Designing an antibody Fv against a DUF5678 domain-containing protein from Chloroflexota

Target sequence: MAKPAAQKKTIVEPDLTPYAGRWVAIVRGAITGVGASEQDARLASKYQRPKEEPSVVFVPEELSKRE

Starting Fv, numbered sequentially along each chain: VH: EVQLVQSGAELKKPGESLKISCKASGYSFTKRYIVWVRQMPGEGLEWMGSIYPKNSNTRYSLSFEGRVTFSVDKSTTTAYLQWSSLKVSDSAIYYCARNVVLSRYLYYFDPWGQGTLVTVSS VL: DIVMTQSPSSLSASVGDRVTITCRASQSIHQLLNWYQQKPGKAPKVLIYAANILLSGIPSRFSGSGSGSHFTLTISSLQPEDFATYYCQETYSSPGVTFGQGTKVEIK

Predicted complex (target, then binder):
Amino acid sequence: MAKPAAQKKTIVEPDLTPYAGRWVAIVRGAITGVGASEQDARLASKYQRPKEEPSVVFVPEELSKRE
Amino acid sequence: EVQLVQSGAELKKPGESLKISCKASGYSFTKRYIVWVRQMPGEGLEWMGSIYPKNSNTRYSLSFEGRVTFSVDKSTTTAYLQWSSLKVSDSAIYYCARNVVLSRYLYYFDPWGQGTLVTVSS
Amino acid sequence: DIVMTQSPSSLSASVGDRVTITCRASQSIHQLLNWYQQKPGKAPKVLIYAANILLSGIPSRFSGSGSGSHFTLTISSLQPEDFATYYCQETYSSPGVTFGQGTKVEIK
């Protein structure tokens, strides 16, 4: 019996845990900027890679558990 | 390469038990959660729960708690999904997937197994 | 509990079209949203995490945007291999997750 193809991928896994509470800019799976605001992270990334547009995400440390 | 390979399709009758497998390779099996996802025929994806292979810590979605059991065998790097008594409504495709955790709230499922079709009919 | 609602439920499009799919959360989930592609008879494949971060190996014609409760997946120029069902997934509820109901993209 032929089995259906399973997904096979090269893994690129940036560990974001050290950046909890901060903004991180990412280009093609690499962390290229970190900052206290979205703009700061984006600018840090542009300094390193001036021709590339980063994706920027806030790394939550603890989201409110509504009680 | 990271790969999850699932056991083959099952044809069962209501009331029968079943255990299906998900064999992991290409990464440290004990360092990542395995998740189970159901897809009923023609429907979307439903998270069933997760298991942490290092210590077998398990969490079930409310919809599946008491209906299924997750387990692992660390020596064969295999995760299992089992039912003690199948119902016709359990007919679906069941996927395992690796949970890739980048931080507490930033994670995704990659890769997925190819799925195991379970058909329960009288 | 968070309800994830995708729209449209299905759409028909031609190769080369720009396609936009939306996902709405019943509350703010920040950027805690992923996108998956599922082709018929195949397992889902992750495309995007954190609303807008493209996974390595995913074609650049895919992009994501949004934060809060409104998110979009855009395919800038639809290719034959892009005909599939697309699902959003929230990770705000960690450790549980909720998937949207899916959007089927079909050949016109």
């Amino acid at each position: 019996m032929a089995k259906p193809a399973a997904q096979k991928k090269t893994i690129v896994e940036p560990d974001l845990t050290p950046y909890a509470g901060r903004w991180v800019a990412i280009v093609r799976g690499a962390i290229t900027g970190v900052g206290a605001s979205e703009q700061d992270a984006r600018l840090a990334s542009k300094y390193q890679r001036p021709k590339e547009e980063p994706s920027v995400v806030f790394v939550p440390e603890e989201l409110s558990k509504r009680e | 390469e990271v790969q999850l390979v699932q056991s083959g399709a099952e044809l069962k009758k209501p009331g029968e038990s079943l255990k299906i497998s998900c064999k992991a390779s290409g990464y440290s099996f004990t360092k990542r959660y395995i998740v189970w996802v159901r897809q009923m025929p023609g429907e979307g994806l439903e998270w069933m729960g997760s298991i942490y292979p290092k210590n077998s810590n398990t969490r079930y979605s409310l919809s599946f708690e008491g209906r299924v059991t997750f387990s692992v065998d660390k020596s064969t790097t295999t995760a299992y999904l089992q039912w003690s008594s199948l119902k016709v409504s359990d007919s679906a495709i069941y996927y395992c997937a690796r949970n890739v955790v980048l931080s507490r709230y930033l994670y995704y499922f990659d890769p997925w197994g190819q799925g195991t079709l379970v058909t329960v009919s009288s | 509990d968070i309800v994830m609602t995708q729209s449209p439920s299905s759409l028909s499009a031609s190769v080369g079209d720009r396609v936009t799919i939306t996902c709405r959360a019943s509350q703010s989930i920040h950027q805690l949203l992923n996108w998956y592609q599922q082709k018929p008879g195949k397992a889902p494949k992750v495309l995007i995490y954190a609303a807008n971060i493209l996974l390595s190996g995913i074609p650049s014609r895919f992009s994501g945007s949004g934060s809060g409760s409104h998110f979009t997946l855009t395919i800038s120029s639809l290719q034959p291999e892009d005909f599939a069902t697309y699902y959003c997934q929230e990770t705000y509820s960690s450790p549980g997750v909720t998937f949207g109901q899916g959007t089927k993209v079909e050949i016109k």

None of these antibodies has been made or assayed; all structures and binding effects are computed predictions.

1. We mutate heavy-chain tyrosine 107 to valine and light-chain glycine 96 to serine, and predicted binding is essentially unchanged. These positions, in CDR-H3 and CDR-L3, make no steady target contact before or after. Elsewhere, light-chain Ser56 gains a backbone hydrogen bond to target Glu13, while light-chain His30 loses touch with target Leu63. The starting design remains the current lead.

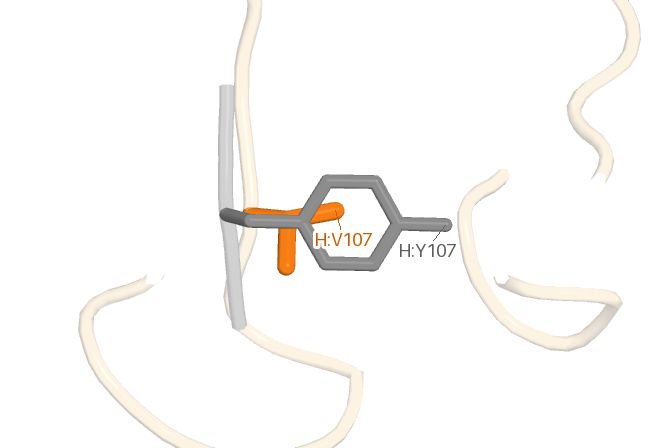
Heavy-chain tyrosine 107 to valine, with the old side chain gray and the new one orange; target residues, blue in the close-ups, are too distant to appear here. Each close-up shows one of several predicted models, with close polar atoms joined by dashes; the description keeps to bonds found in a majority of the models.

2. In CDR-L3 we change light-chain tyrosine 92 to valine and serine 94 to phenylalanine. Predicted binding is weaker. Light-chain Tyr92 rests against target Leu63, and light-chain Ser94 only grazes target Lys65. Valine may be too short to reach the leucine, or phenylalanine too bulky, but the variant has no reliable modelled pose to tell us. We keep neither mutation.

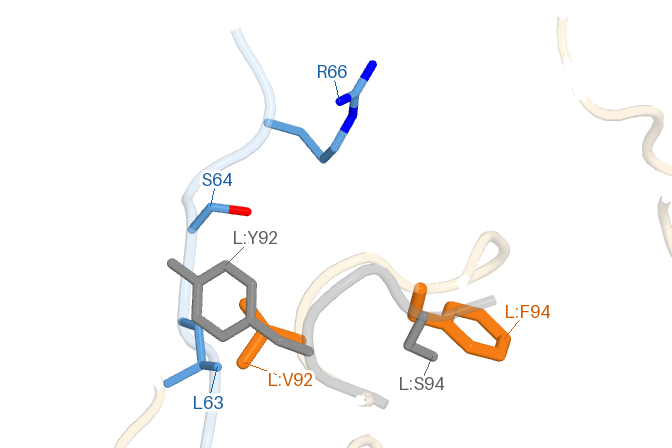
Light-chain tyrosine 92 to valine and serine 94 to phenylalanine, with target Leu63, Ser64 and Arg66.

3. Next come light-chain glutamine 27 to tyrosine and glutamine 31 to methionine, both in CDR-L1, and the pair is predicted to be strongly deleterious. Light-chain Gln27 has no steady contact, but Gln31 hydrogen-bonds to the backbone of target Val56 and Phe58 and lies against target Val57. Methionine lacks the amide that pairs with this strand, a plausible reason why no convincing complex emerges. The current lead stays.

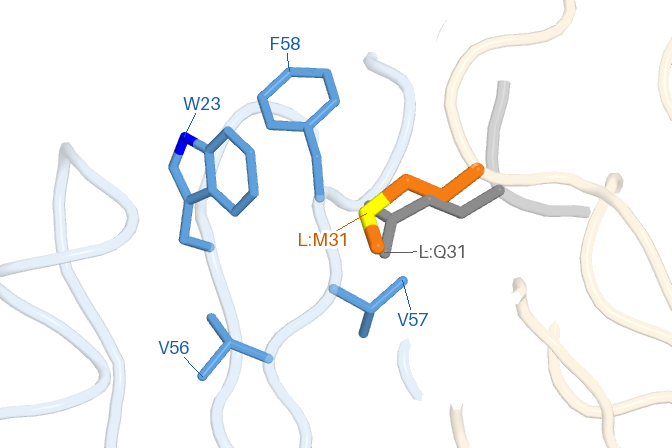
Light-chain glutamine 31 to methionine, with target Trp23, Val56, Val57 and Phe58.

4. With heavy-chain arginine 32 to tyrosine in CDR-H1 and tyrosine 108 to leucine in CDR-H3, the Fv is predicted to bind far worse. Neither original residue steadily touches the target, and the variant cannot be placed with confidence, so contacts do not explain the result. Both mutations are dropped.

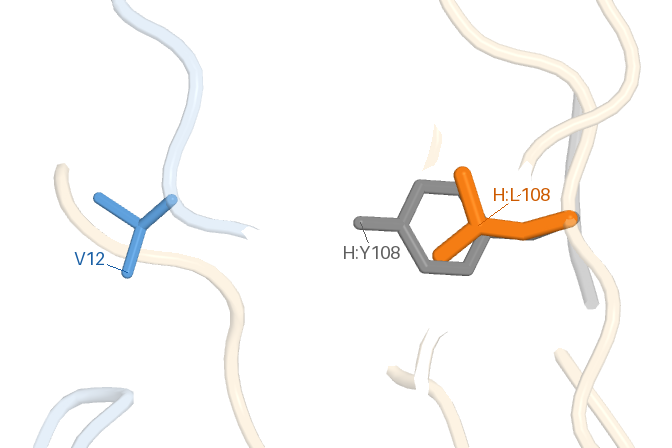
Heavy-chain tyrosine 108 to leucine, laid onto the earlier design's pose, with target Val12.

5. Now we take heavy-chain tyrosine 105 to proline and light-chain histidine 30 to glutamine. Predicted binding is greatly reduced. Heavy-chain Tyr105, in CDR-H3, lies against target Pro60 and Leu63 and hydrogen-bonds to the backbone of the latter; light-chain His30, in CDR-L1, also touches that leucine. The new pose is uncertain. Proline restricts the backbone and may distort CDR-H3, though the glutamine could contribute too. We stay with the starting design.

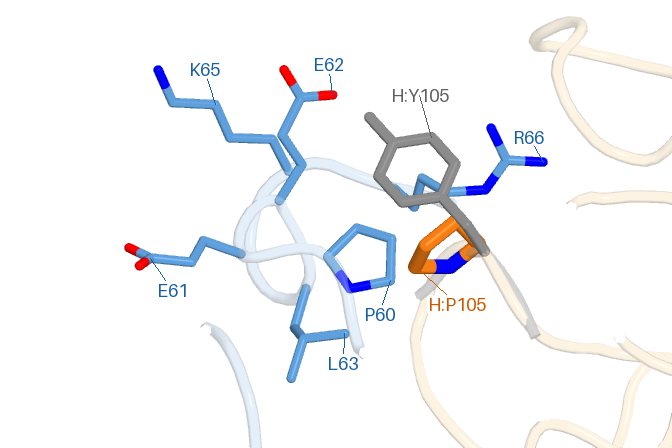
Heavy-chain tyrosine 105 to proline, with target Pro60, Glu61, Glu62 and Leu63.

6. We combine heavy-chain tyrosine 105 to leucine with tyrosine 107 to valine, and predicted binding is greatly improved. The leucine merely brushes target Pro60, giving up the tyrosine's contacts with target Leu63, and the valine has no steady contact. Their neighbours shift, however. Heavy-chain Ser103 now meets target Thr17, and heavy-chain Arg104 trades its salt bridge with target Glu62 for packing against target Leu63 and a hydrogen bond to the target's Glu61 backbone. Heavy-chain Leu102 loses one hydrogen bond to target Thr17, and light-chain His30 leaves target Leu63. Smaller side chains may let CDR-H3 settle more favorably, though neither mutation is tested alone. This variant becomes the current lead.

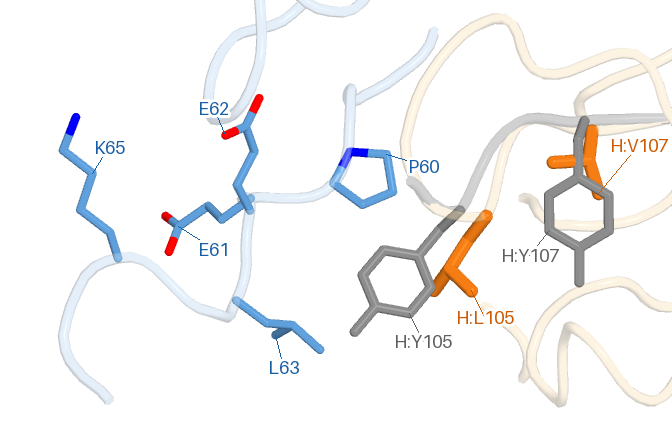
Heavy-chain tyrosine 105 to leucine and tyrosine 107 to valine, with target Pro60, Glu61, Glu62, Leu63 and Lys65.

7. Changing heavy-chain leucine 105 to tyrosine and light-chain tyrosine 92 to leucine is predicted to impair binding severely. The restored tyrosine lies against target Pro60, Glu62 and Leu63, hydrogen-bonding to the glutamate and the leucine's backbone. Light-chain Leu92 reaches target Leu63, which its predecessor no longer steadily touches. Heavy-chain Leu102 regains its hydrogen bond, but the contacts that heavy-chain Ser103 and Arg104 have just acquired disappear. So more contacts at the mutated positions need not help; the arrangement of the whole loop may matter more. The current lead stands.

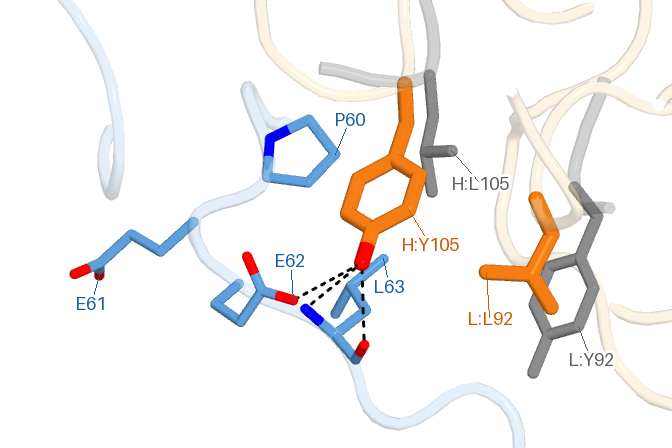
Heavy-chain leucine 105 to tyrosine and light-chain tyrosine 92 to leucine, with target Pro60, Glu61, Glu62 and Leu63.

8. For heavy-chain tyrosine 33 to serine with light-chain leucine 55 to isoleucine, predicted binding is stronger. Heavy-chain position 33, in CDR-H1, has no steady target contact either way. In CDR-L2, the isoleucine sits against target Glu13 just as the leucine does. The new contact is elsewhere: heavy-chain Tyr108 now also meets that glutamate. Packing around it may be snugger, but we cannot say which mutation is responsible. We carry both into the current lead.

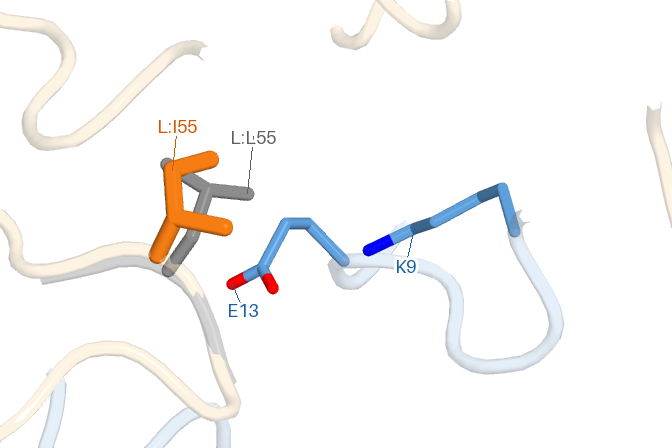
Light-chain leucine 55 to isoleucine, with target Lys9 and Glu13.

9. Next we mutate heavy-chain leucine 102 to valine and light-chain tyrosine 49 to phenylalanine. The variant is predicted to bind much worse. Heavy-chain Leu102, in CDR-H3, nestles against target Glu13 and Leu16 and pairs its backbone with those of target Leu16 and Thr17. Light-chain Tyr49, a framework residue, also contacts target Glu13. No dependable pose is found; valine's shorter, branched shape or the missing tyrosine hydroxyl could unsettle this patch. Neither is kept.

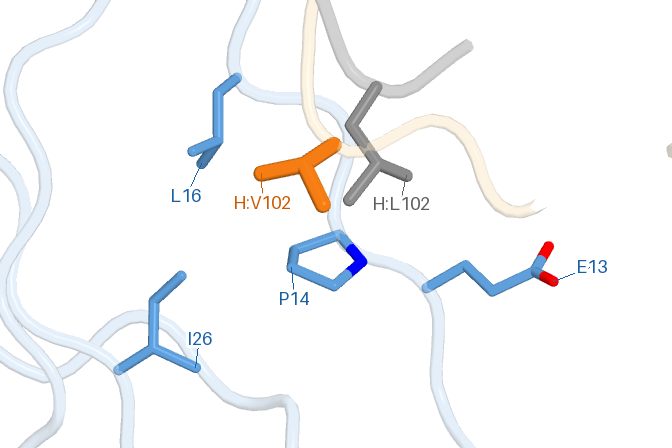
Heavy-chain leucine 102 to valine, with target Glu13, Pro14, Leu16 and Ile26.

10. Heavy-chain arginine 98 to tyrosine, together with light-chain leucine 32 to arginine, greatly reduces predicted binding. The original residues, in CDR-H3 and CDR-L1, only skim target Lys9 and Pro60 respectively, and the variant's placement is unresolved. A long, charged arginine may suit the nonpolar proline poorly, but such light contacts explain little. We keep the current lead.

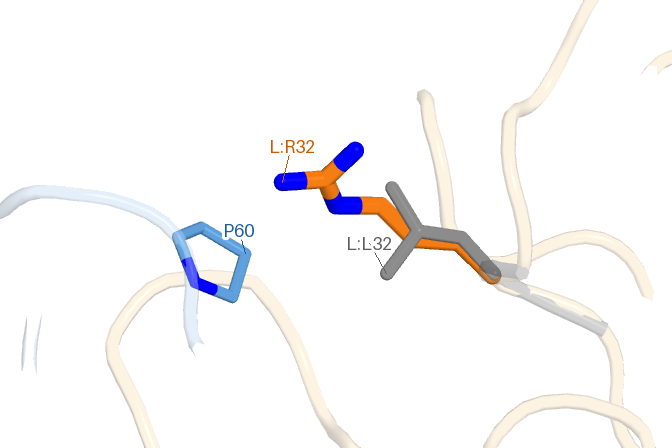
Light-chain leucine 32 to arginine, laid onto the earlier design's pose, with target Pro60.

11. We try heavy-chain leucine 106 to valine and light-chain isoleucine 53 to histidine, and predicted binding is far weaker. Heavy-chain Leu106, in CDR-H3, covers target Val57, Val59 and Pro60, while light-chain Ile53, in CDR-L2, covers target Ile26, Ser55 and Val57. This surface is largely hydrophobic. Shortening one partner and making the other polar probably spoils the fit, although we have no trustworthy complex to inspect. Both are set aside.

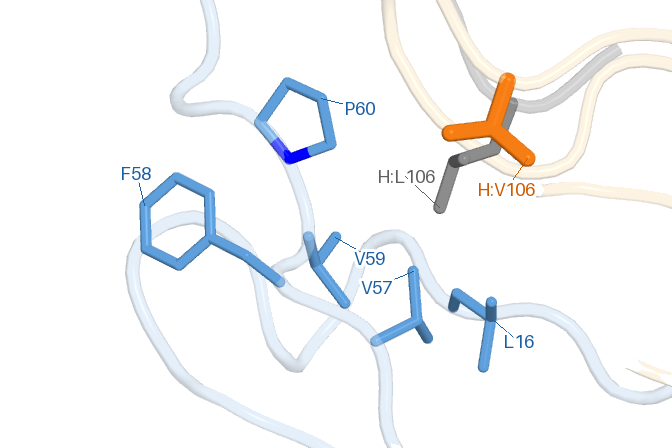
Heavy-chain leucine 106 to valine, laid onto the earlier design's pose, with target Leu16, Val57, Phe58, Val59 and Pro60.

12. Within CDR-H3, we change heavy-chain leucine 105 to lysine and aspartate 110 to tyrosine. This is predicted to be deleterious. The lysine, like the leucine, hardly reaches target Pro60. The aspartate forms a salt bridge with target Lys9, whereas the uncharged tyrosine leans on target Ile11 instead. Light-chain Tyr49 gains a hydrogen bond to target Glu13, but heavy-chain Val2, Gln3 and Pro111 lose contacts with target Lys9, Lys8 and Gln7 respectively. The salt bridge may therefore help hold the target's N-terminal segment in place. The current lead is retained.

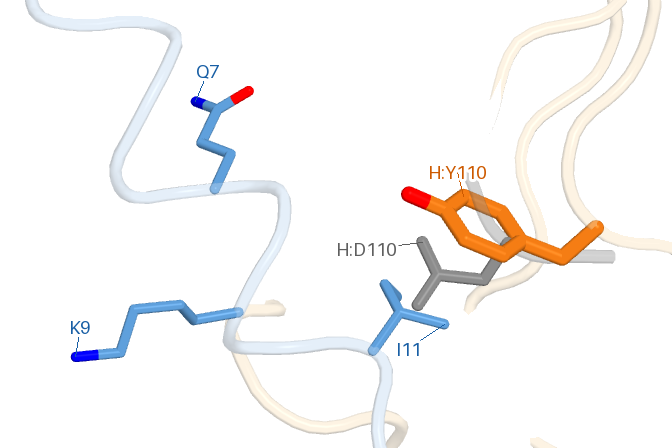
Heavy-chain aspartate 110 to tyrosine, with target Gln7, Lys9 and Ile11.

13. With heavy-chain leucine 102 to tyrosine and aspartate 110 to glycine, predicted binding is sharply reduced. Glycine cannot form the salt bridge with target Lys9, and an aromatic ring may crowd the leucine's place between target Glu13 and Leu16. Either could explain why the model settles on no clear pose. We take neither forward.

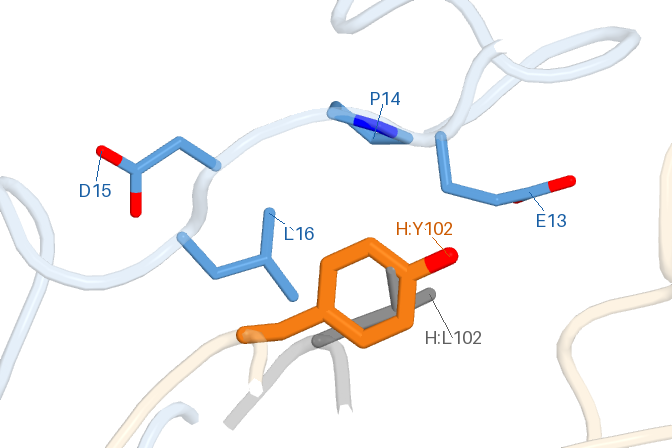
Heavy-chain leucine 102 to tyrosine, with target Glu13, Pro14, Asp15 and Leu16.

14. Mutating heavy-chain tyrosine 108 to threonine and light-chain leucine 32 to phenylalanine is predicted to impair binding greatly. Threonine may be too short to replace the tyrosine against target Glu13, and phenylalanine may be too large where the leucine just grazes target Pro60. With the binding mode in doubt, both remain inferences. The current lead does not change.

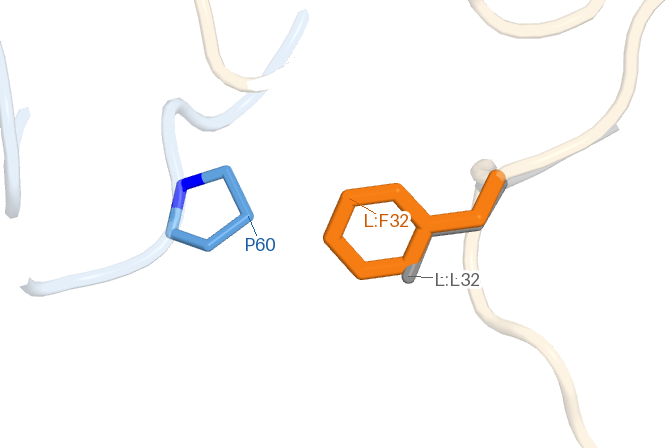
Light-chain leucine 32 to phenylalanine, laid onto the earlier design's pose, with target Pro60.

15. We change light-chain tyrosine 49 to serine and serine 56 to glutamate, and the Fv is predicted to bind far worse. The tyrosine lies against target Glu13, and the CDR-L2 serine hydrogen-bonds to it through both backbone and side chain. The variant yields no credible pose, perhaps because we remove a supporting ring and put a negative charge beside an acidic residue. Both mutations are discarded.

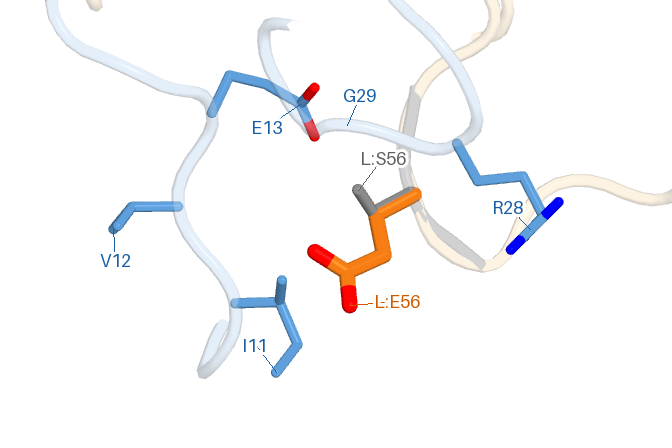
Light-chain serine 56 to glutamate, laid onto the earlier design's pose, with target Ile11, Val12, Glu13, Arg28 and Gly29.

The best design overall is variant 8, carrying heavy-chain Ser33, Leu105 and Val107 and light-chain Ile55. It is predicted to bind far better than the starting Fv, and its modelled interface is moderately confident.

Final sequence: VH: EVQLVQSGAELKKPGESLKISCKASGYSFTKRSIVWVRQMPGEGLEWMGSIYPKNSNTRYSLSFEGRVTFSVDKSTTTAYLQWSSLKVSDSAIYYCARNVVLSRLLVYFDPWGQGTLVTVSS VL: DIVMTQSPSSLSASVGDRVTITCRASQSIHQLLNWYQQKPGKAPKVLIYAANILISGIPSRFSGSGSGSHFTLTISSLQPEDFATYYCQETYSSPGVTFGQGTKVEIK

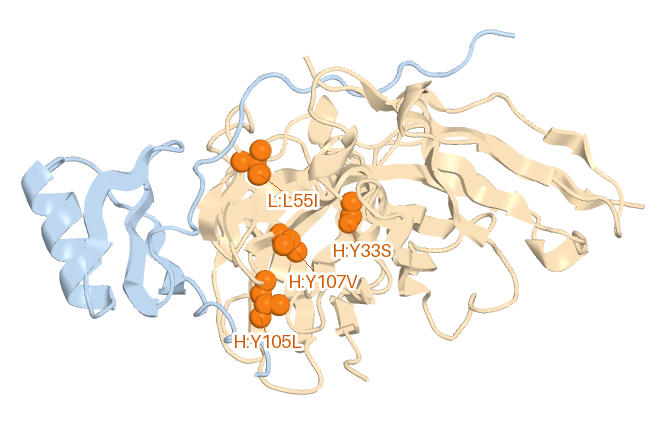
The final complex, with the target pale blue, the binder pale orange and the side chains that differ from the start as orange spheres.

So what does this target want? Since mutations come in pairs, our conclusions about single positions are tentative. Along the target's strand from Ser55 to Val59, the predictions favor aliphatic side chains, heavy-chain Leu106 and light-chain Ile53, beside an amide, light-chain Gln31, that bonds to the backbone. Around target Glu13 and Leu16, they favor leucine at heavy-chain 102, tyrosines at heavy-chain 108 and light-chain 49, an aliphatic residue at light-chain 55 and a small hydrogen-bond donor at light-chain 56. The target's lysine-rich N-terminal segment lies along the framework, with acidic partners in heavy-chain Glu1 for target Lys8 and heavy-chain Asp110 for target Lys9.

In CDR-H3, the predictions favor leucine at heavy-chain 105 together with valine at 107, an arrangement in which heavy-chain Arg104 reaches target Glu61 to Leu63. They argue against resizing the contacting leucines, putting polar groups on the hydrophobic patch, removing the partner of target Lys9 or adding negative charge near target Glu13.